Engineer: The target is gamma-glutamylaminecyclotransferase from sea turtles (Chelonioidea), with this sequence: MARVFVYGTLKKGQPNYQHMLNGTHGTAKFQGRGRTVEKYPLVITGKYNIPFLLNIPGTGHHVTGEIYSVDDQMLQFLDEFEGCPDMYQRTPVRLEVVEWEDKSSAPEERPAVNSIIECFVYSTTTYQPAWINLPYYDNYDSLGNHGLHYVLRESRD

The starting design is a 76-residue minibinder: QSNAERVARRLGLSPADEREMIRYLRRELREYRAALGMPPLPPDPGYEDDGRPLPPHLRAVIARNPDRFAAFQNQQ

Here is the predicted structure of the unmutated complex.
């Protein structure tokens, strides 16, 4: 099992969340919520209004998101879905735990709120330099007040 | 290795069919990155795009596995 931090369209209530629930991909289990220890630029860009976490720690915000435990099959699916390494890269990220809801682990193995854990995240170093000048977000919502609604893969030309 | 290789190598294809699938998926990936405004995909001499259409039996593999090819399906 591996821990994955999702900050974009894979979060609950976001356009691609269905893939986290699809058992044919493998198993993903929601564990809790966190925010990044380092600041990162989180931008929404491109023709389809895709959220990108830019792997440039030190600028932007402490980004909020969700923590999942995934089996090897689901991790392999997520690498494919996120187009690794050509679109995003899967790298370690340090998170401050905001909330922990998973009770399947022994109590001593459950991270305390405000503790620091390491998860995998899908971020990118392969971006246009101009993206650094886009607005930065601390929380992604496809229907947020930015008006940059995510274009579903099924509805693209 | 690219995502095109990652996806194709899990399909259980013959070596020749796998090579054809990788070549096709790299073309799709290149177009997708361009649509997103990302830098150009680095060239790979082993998988140059020669313009040939994907054979029908390999198109069928893609059609049977829409979620597996999701990173490539933003182009028609």
């Amino acid at each position: 099992m591996a821990r994955v931090f999702v900050y974009g369209t894979l979060k609950k209530g976001q356009p691609n969340y269905q893939h986290m629930l699809n058992g044919t991909h493998g198993t993903a289990k929601f564990q809790g919520r966190g925010r990044t220890v380092e600041k990162y630029p989180l931008v929404i860009t491109g023709k389809y209004n895709i959220p990108f976490l830019l792997n440039i720690p030190g600028t932007g915000h402490h980004v909020t998101g969700e923590i999942y435990s995934v089996d090897d099959q689901m991790l392999q699916f997520l690498d494919e879905f996120e187009g690794c390494p050509d679109m995003y890269q899967r790298t370690p990220v340090r998170l401050e735990v905001v909330e922990w809801e998973d009770k399947s682990s022994a109590p001593e193995e459950r991270p305390a709120v405000n503790s620091i854990i390491e998860c995998f995240v899908y971020s990118t170093t392969t971006y246009q330099p101009a993206w650094i000048n886009l607005p930065y977000y601390d929380n992604y919502d496809s229907l947020g007040n930015h008006g940059l609604h995510y274009v579903l893969r099924e509805s693209r030309d | 290795q690219s995502n095109a290789e990652r996806v194709a190598r899990r399909l259980g294809l013959s070596p020749a069919d796998e090579r054809e699938m990788i070549r096709y998926l790299r073309r799709e990936l290149r177009e997708y990155r361009a649509a997103l405004g990302m830098p150009p995909l680095p060239p790979d001499p082993g998988y140059e795009d020669d313009g040939r259409p994907l054979p029908p039996h390999l198109r069928a593999v893609i059609a049977r596995n829409p979620d597996r090819f999701a990173a490539f399906q933003n182009q028609q």

What site does it occupy?

Analyst: It covers an acidic stretch around target E80 and D86, and a more hydrophobic surface that includes target Y48, I50, F52, M87 and W131. The binder's first helix meets the acidic stretch, its second helix and the following loop cover the hydrophobic surface, and its fourth helix lies by target H25 and F81. Every structure and every effect on binding here comes from computation, not experiment.

Engineer: What happens with N3R/Y24F/P55S/N74P in the binder?

Analyst: That combination is predicted to be strongly deleterious, and the binder can no longer be placed reliably. In the starting design, N3 in the first helix hydrogen-bonds to the backbone of target E80, while the other edited residues make little or no contact. That makes N3R a suspect, though this design doesn't isolate it.

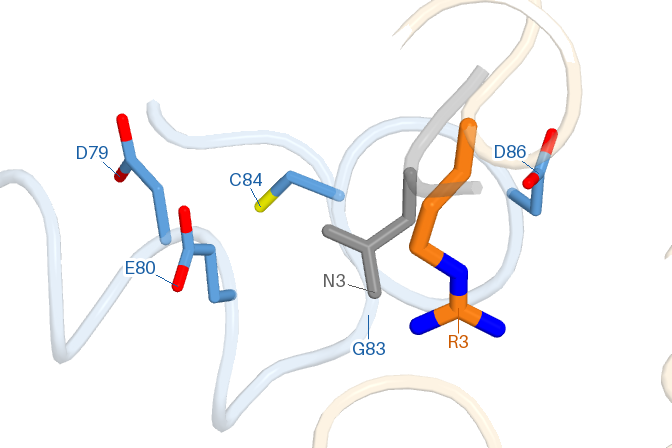
Binder edit N3R is shown near target E80, G83 and D86, with the old side chain gray, the new one orange and the target residues blue. The close-ups each come from a single predicted structure, whose polar contacts are dashed; the description keeps to bonds found in a majority of the models.

Engineer: And N3V on its own?

Analyst: N3V is predicted to be beneficial, giving the best design so far. Valine gives up the hydrogen bond to the backbone of target E80, but still rests against E80 and G83, keeps its backbone hydrogen bond to D86, and now packs against D86 too. A compact, snug side chain may matter more here than a polar one.

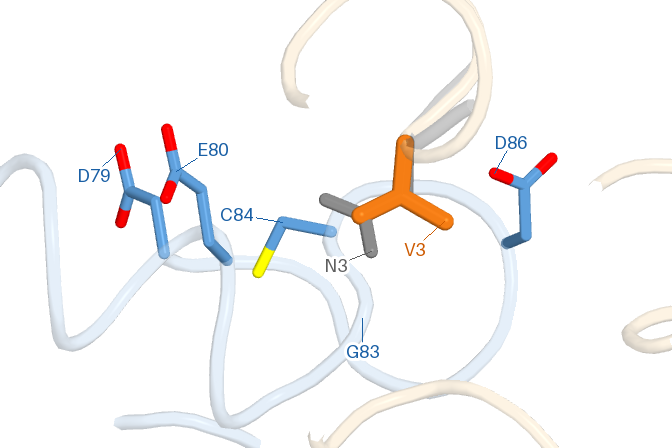
Binder edit N3V is shown with target D79, E80, G83, C84 and D86.

Engineer: With V3 carried forward, what does A4F/V7F/L36Y/L41S do?

Analyst: It is predicted to be highly deleterious, leaving no dependable model of the complex. Beforehand, binder V7 lies against target E80, L36 against target Y48 and I50, and L41 against target D86. Aromatic rings could crowd the first two helices against the target, and serine could weaken the loop's packing, but these effects can't be separated.

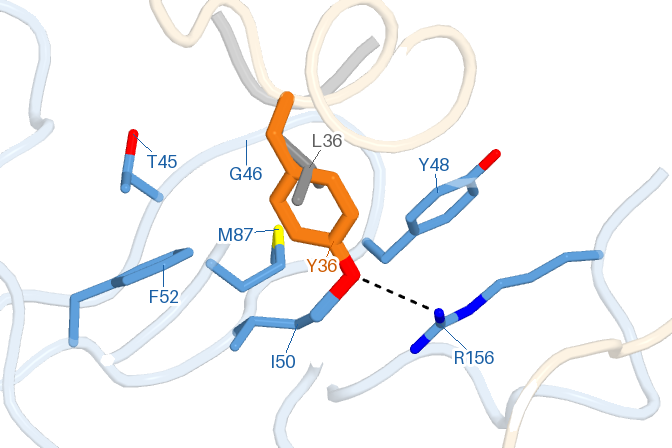
Binder edit L36Y is shown among target Y48, I50, F52 and M87.

Engineer: How about L29V/P39T/L41V/Q76L?

Analyst: This set is also predicted to be strongly deleterious, with the binder's placement uncertain. Each edit alters a contact: binder L29 with target D86 and M87, P39 with target T126 and Y127, L41 with target D86, and the binder's terminal Q76 with target R153. Shortening leucines and removing a rigid loop proline may together loosen the fit.

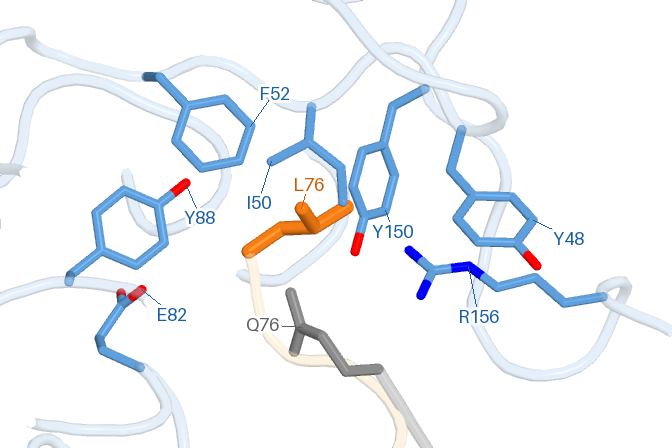
Binder edit Q76L is shown near target E82, Y88 and Y150, with the variant laid onto the earlier design's pose.

Engineer: What about A71G, in the fourth helix?

Analyst: The edit is predicted to be neutral and isn't kept. Alanine only grazes target E80, F81 and G83, and glycine makes no lasting contact, so the methyl group seems to contribute little. Elsewhere, binder A35 gains contacts with target K47 and Y48, while binder A70 loses its packing against target R153.

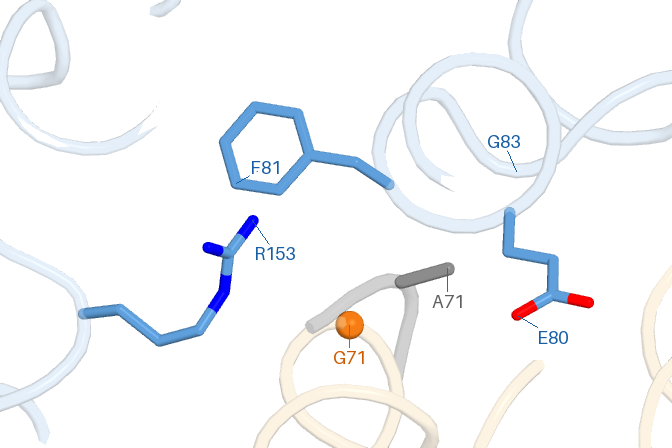
Binder edit A71G is shown beside target E80, F81, G83 and R153.

Engineer: How does R10H/P45E/N74D/Q75F fare?

Analyst: Its effect is predicted to be strongly deleterious. Binder R10, in the first helix, forms a salt bridge with target E80 and a hydrogen bond with target Q76. Histidine, shorter and mostly uncharged, hydrogen-bonds to both but loses the salt bridge. The edited loop positions have little or no contact before or after. Losing a positive charge while adding acids may suit this acidic site poorly, though no single edit can be blamed.

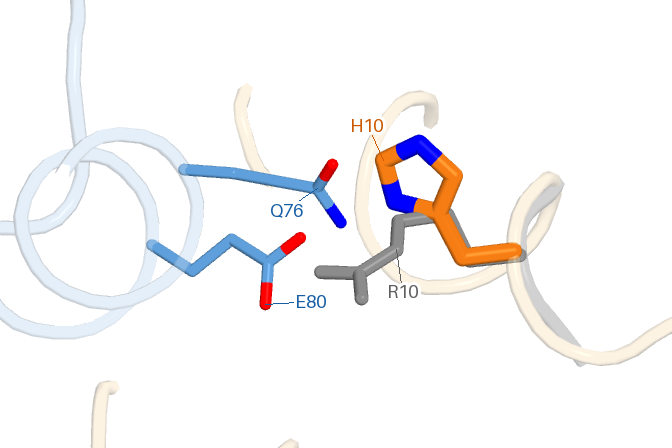
Binder edit R10H is shown with target Q76 and E80.

Engineer: And A34E/D67S/A71G/Q75F?

Analyst: Together these are predicted to be beneficial, and they join N3V in the best design so far. Binder D67 packs against target H19, H25 and F77, whereas serine hydrogen-bonds to H25. In the tail, Q75 has no stable contact, but F75 lies against target M87 and its backbone hydrogen-bonds to target Y150. Binder E34 stays clear of the target and G71 only brushes it, while A35 gains a backbone hydrogen bond with target K47. S67 and F75 are plausible contributors, but neither is isolated, and the same phenylalanine makes no lasting contact in the preceding design.

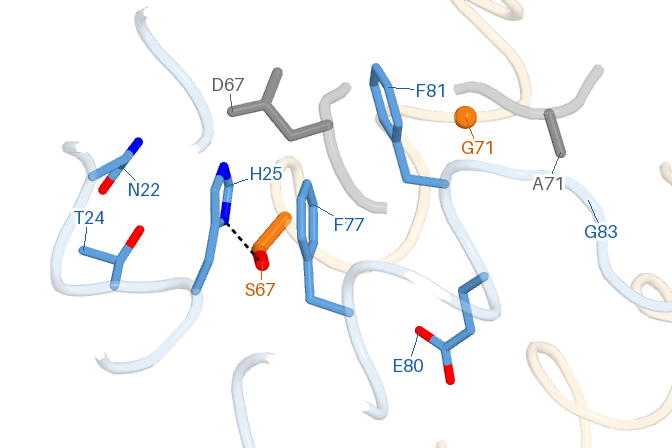
Binder edits D67S and A71G are shown near target H25, F77, E80 and F81.

Engineer: From that design, what does S2A do?

Analyst: S2A is predicted to be deleterious. Serine, just ahead of the first helix, hydrogen-bonds to target D86, while alanine merely skims target P85 and D86. The hydroxyl probably matters as a donor to that carboxylate.

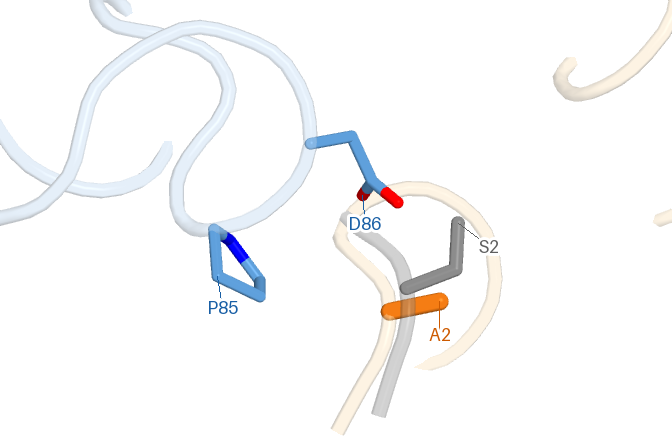
Binder edit S2A is shown beside target P85 and D86.

Engineer: What if V3 becomes arginine, V3R?

Analyst: That is predicted to be severely deleterious, and no reliable arrangement of the complex emerges. Valine fits closely against target E80, G83 and D86. A positive charge might seem a natural partner for those acids, but arginine is probably too long for the space. This also fits the earlier design containing N3R.

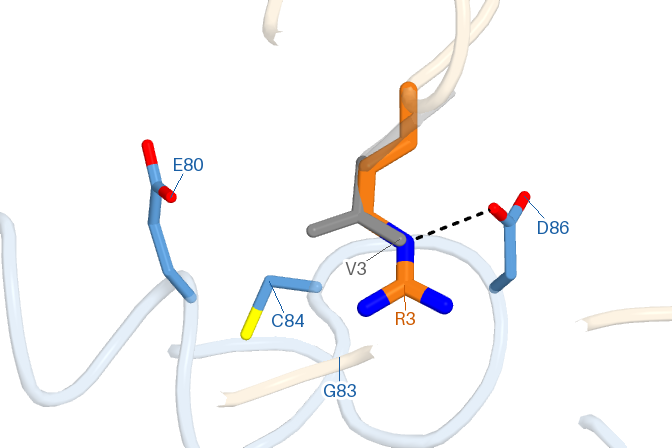
Binder edit V3R is shown with target E80, G83, C84 and D86.

Engineer: And L29E, in the second helix?

Analyst: Glutamate there is predicted to be strongly deleterious, again leaving the binder's position unresolved. Leucine sits against target D86 and M87. The likely trouble is that the edit removes a nonpolar partner for the methionine and puts a negative charge next to the aspartate.

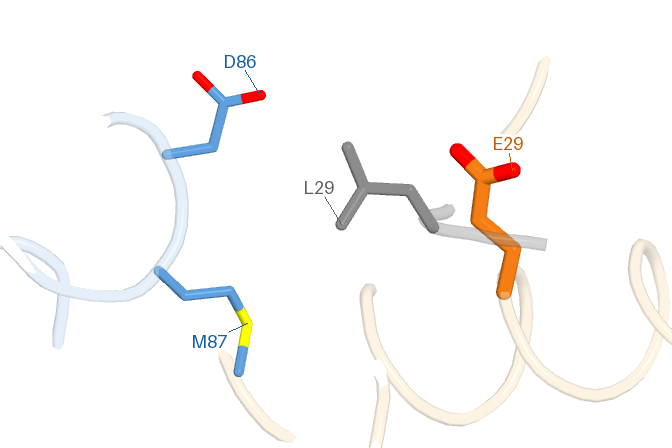
Binder edit L29E is shown next to target D86 and M87.

Engineer: What comes of S67V?

Analyst: It is predicted to be deleterious. Valine still touches target H25 but can't make serine's hydrogen bond, and binder Q76 loses its packing against target E82. A small, uncharged polar group seems to suit this spot, which is consistent with D67S belonging to the earlier beneficial set.

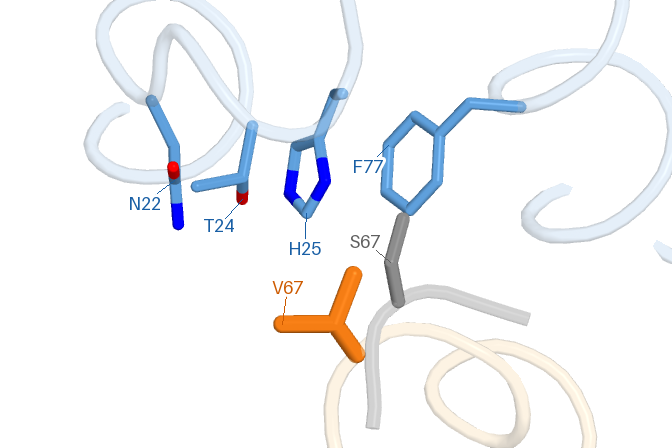
Binder edit S67V is shown near target N22, T24, H25 and F77.

Engineer: How does Y32I compare?

Analyst: Y32I is predicted to be neutral, so tyrosine stays. From the second helix, it packs against target Y48, I50 and M87 and hydrogen-bonds to target R156. Isoleucine keeps only M87 of these and adds target R153. Meanwhile, binder E31 gains a salt bridge with R153, and binder F75 picks up target N16 and I50, which may offset the losses.

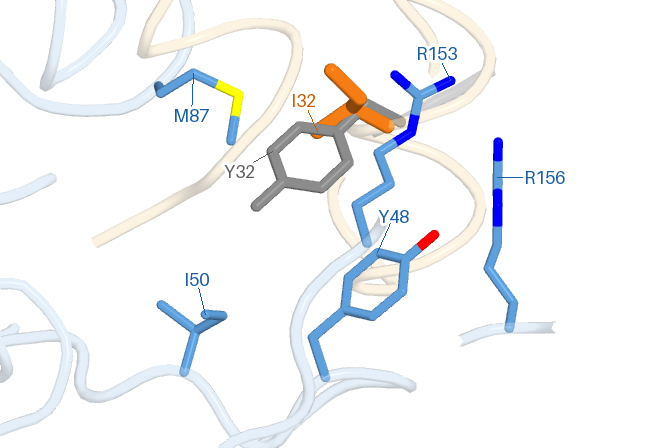
Binder edit Y32I is shown among target Y48, I50, M87, R153 and R156.

Engineer: What about M38Y, in the loop after that helix?

Analyst: The swap is predicted to be deleterious. Methionine nestles among target F52, M87, T126 and W131. Tyrosine keeps those partners and even adds a hydrogen bond to the M87 backbone, but nearby, binder A35 loses its hydrogen bond to target K47 and P39 loses target Y127. The rigid ring may fit only by displacing its neighbours.

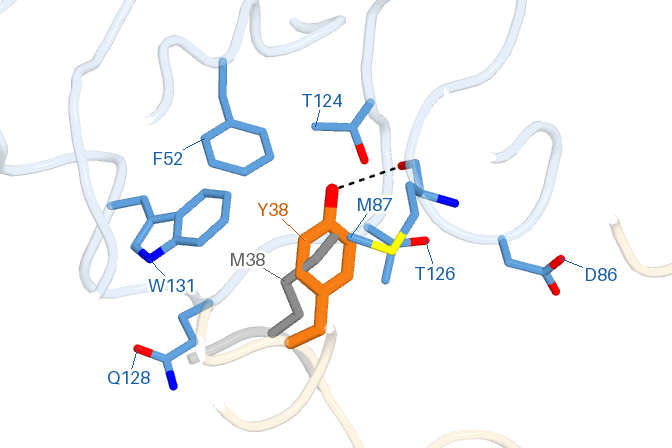
Binder edit M38Y is shown with target F52, M87, T126 and W131.

Engineer: And V3K/V7M/G71I/Q76K?

Analyst: This design is predicted to be highly deleterious, with no trustworthy placement on the target. In the best design so far, binder V3 and V7 lie against target E80, while binder Q76 hydrogen-bonds to target E82 and, through its backbone, to target Y88. Lysine at position 3 may be too long, as arginine seems to be, but the other edits could contribute.

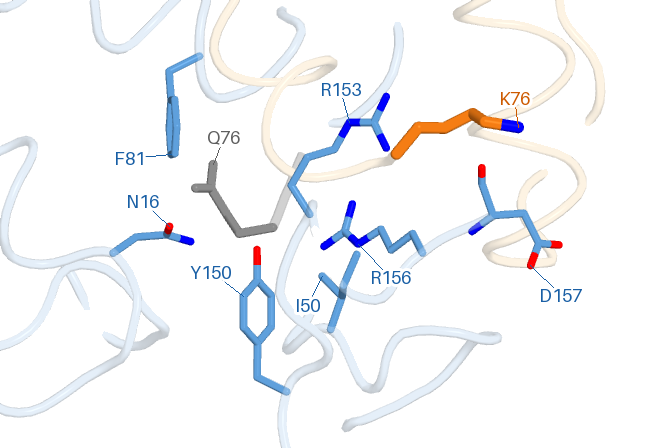
Binder edit Q76K is shown near target F81, Y150 and R153, with the variant laid onto the earlier design's pose.

Engineer: What does M38T do?

Analyst: Threonine is predicted to be strongly deleterious. It reaches only target W131, losing F52, M87 and T126. In the tail, binder F75 also loses target M87, and binder Q76 loses target E82. Taken with M38Y, this suggests that the pocket needs both reach and flexibility, which methionine supplies.

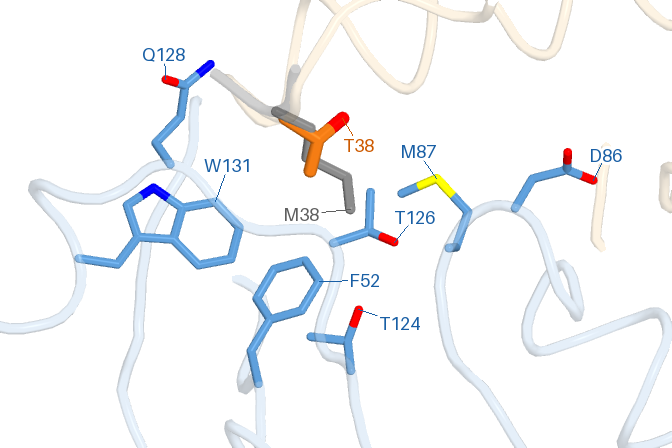
Binder edit M38T is shown with target F52, M87, T126 and W131.

Engineer: How about R33W/A70V/Q73W/F75L?

Analyst: As a group, they are predicted to be strongly deleterious. Tryptophan at binder position 33 lies against target D86 and M87 but lacks arginine's hydrogen bond to the D86 backbone. V70 trades target F81 for H25, and L75 loses phenylalanine's contacts with target M87 and Y150. The backbones of binder W73 and L75 hydrogen-bond to target R153, but binder S2 loses its bond to D86. Weaker polar anchoring around D86 may be part of the cost, though the edits aren't separable.

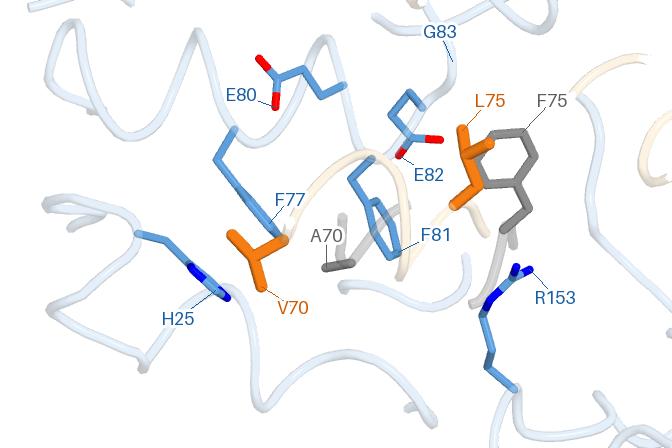
Binder edits F75L and A70V are shown near target H25, F77, F81 and R153.

Engineer: And R10Q/G71Y/N74Y/F75D?

Analyst: That set is predicted to be strongly deleterious too. Binder Q10 hydrogen-bonds to target Q76 and E80 but can't form arginine's salt bridge. Y71 gains packing against target F81, G83 and M87, while Y74 and D75 make no stable contact, so F75's interactions with target M87 and Y150 disappear. The lost charge pair and looser tail may outweigh the new packing.

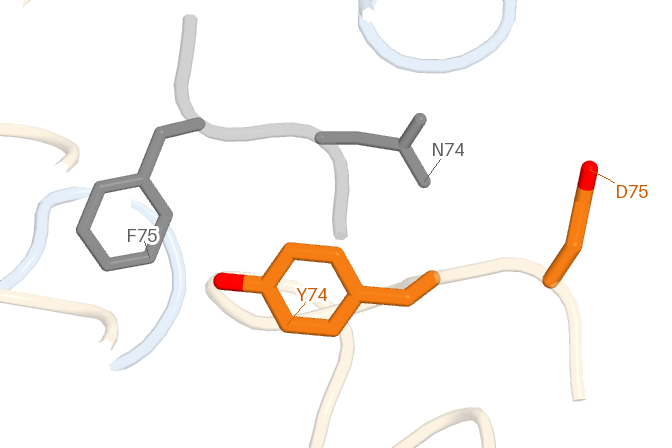
Binder edits F75D and N74Y are shown with the old binder laid onto the new pose and no target residue close enough to draw.

Engineer: Which design is best overall?

Analyst: The one carrying N3V/A34E/D67S/A71G/Q75F. It is predicted to bind far better than the starting design, and its interface is modelled with confidence. Its sequence is: QSVAERVARRLGLSPADEREMIRYLRRELREYREALGMPPLPPDPGYEDDGRPLPPHLRAVIARNPSRFAGFQNFQ

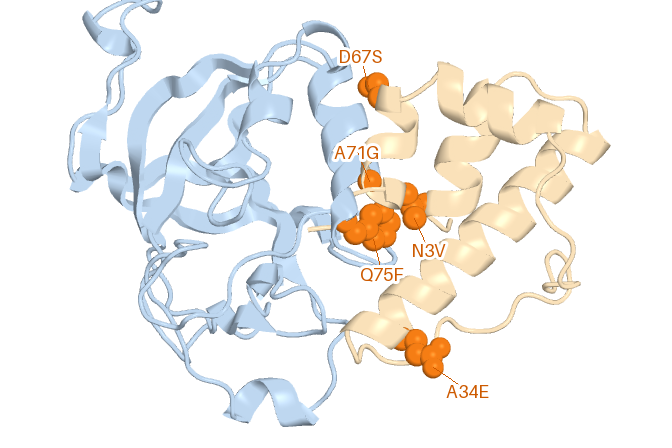
The whole final complex is shown with the target pale blue, the binder pale orange and the side chains that differ from the start as orange spheres.

Engineer: What does this target want from a binder?

Analyst: Along the acidic stretch, the predictions favor a compact valine at binder position 3, with well-placed polar partners around it: S2 for target D86 and, on evidence from combined edits only, R10 for target E80 and R33 for the D86 backbone.

On the hydrophobic surface, they favor leucine at binder position 29 against target M87 and a flexible methionine at 38 among target F52, M87, T126 and W131. Binder L36 and P39 pack alongside, and position 32 accepts tyrosine or isoleucine. Toward the binder's C terminus, they favor serine at 67 for target H25, and probably a tail in which F75 meets target M87 and Q76 meets target E82.

They disfavor long basic side chains at binder position 3, an acid at 29, a short side chain or a rigid ring at 38, and loss of the hydroxyl at 2 or 67.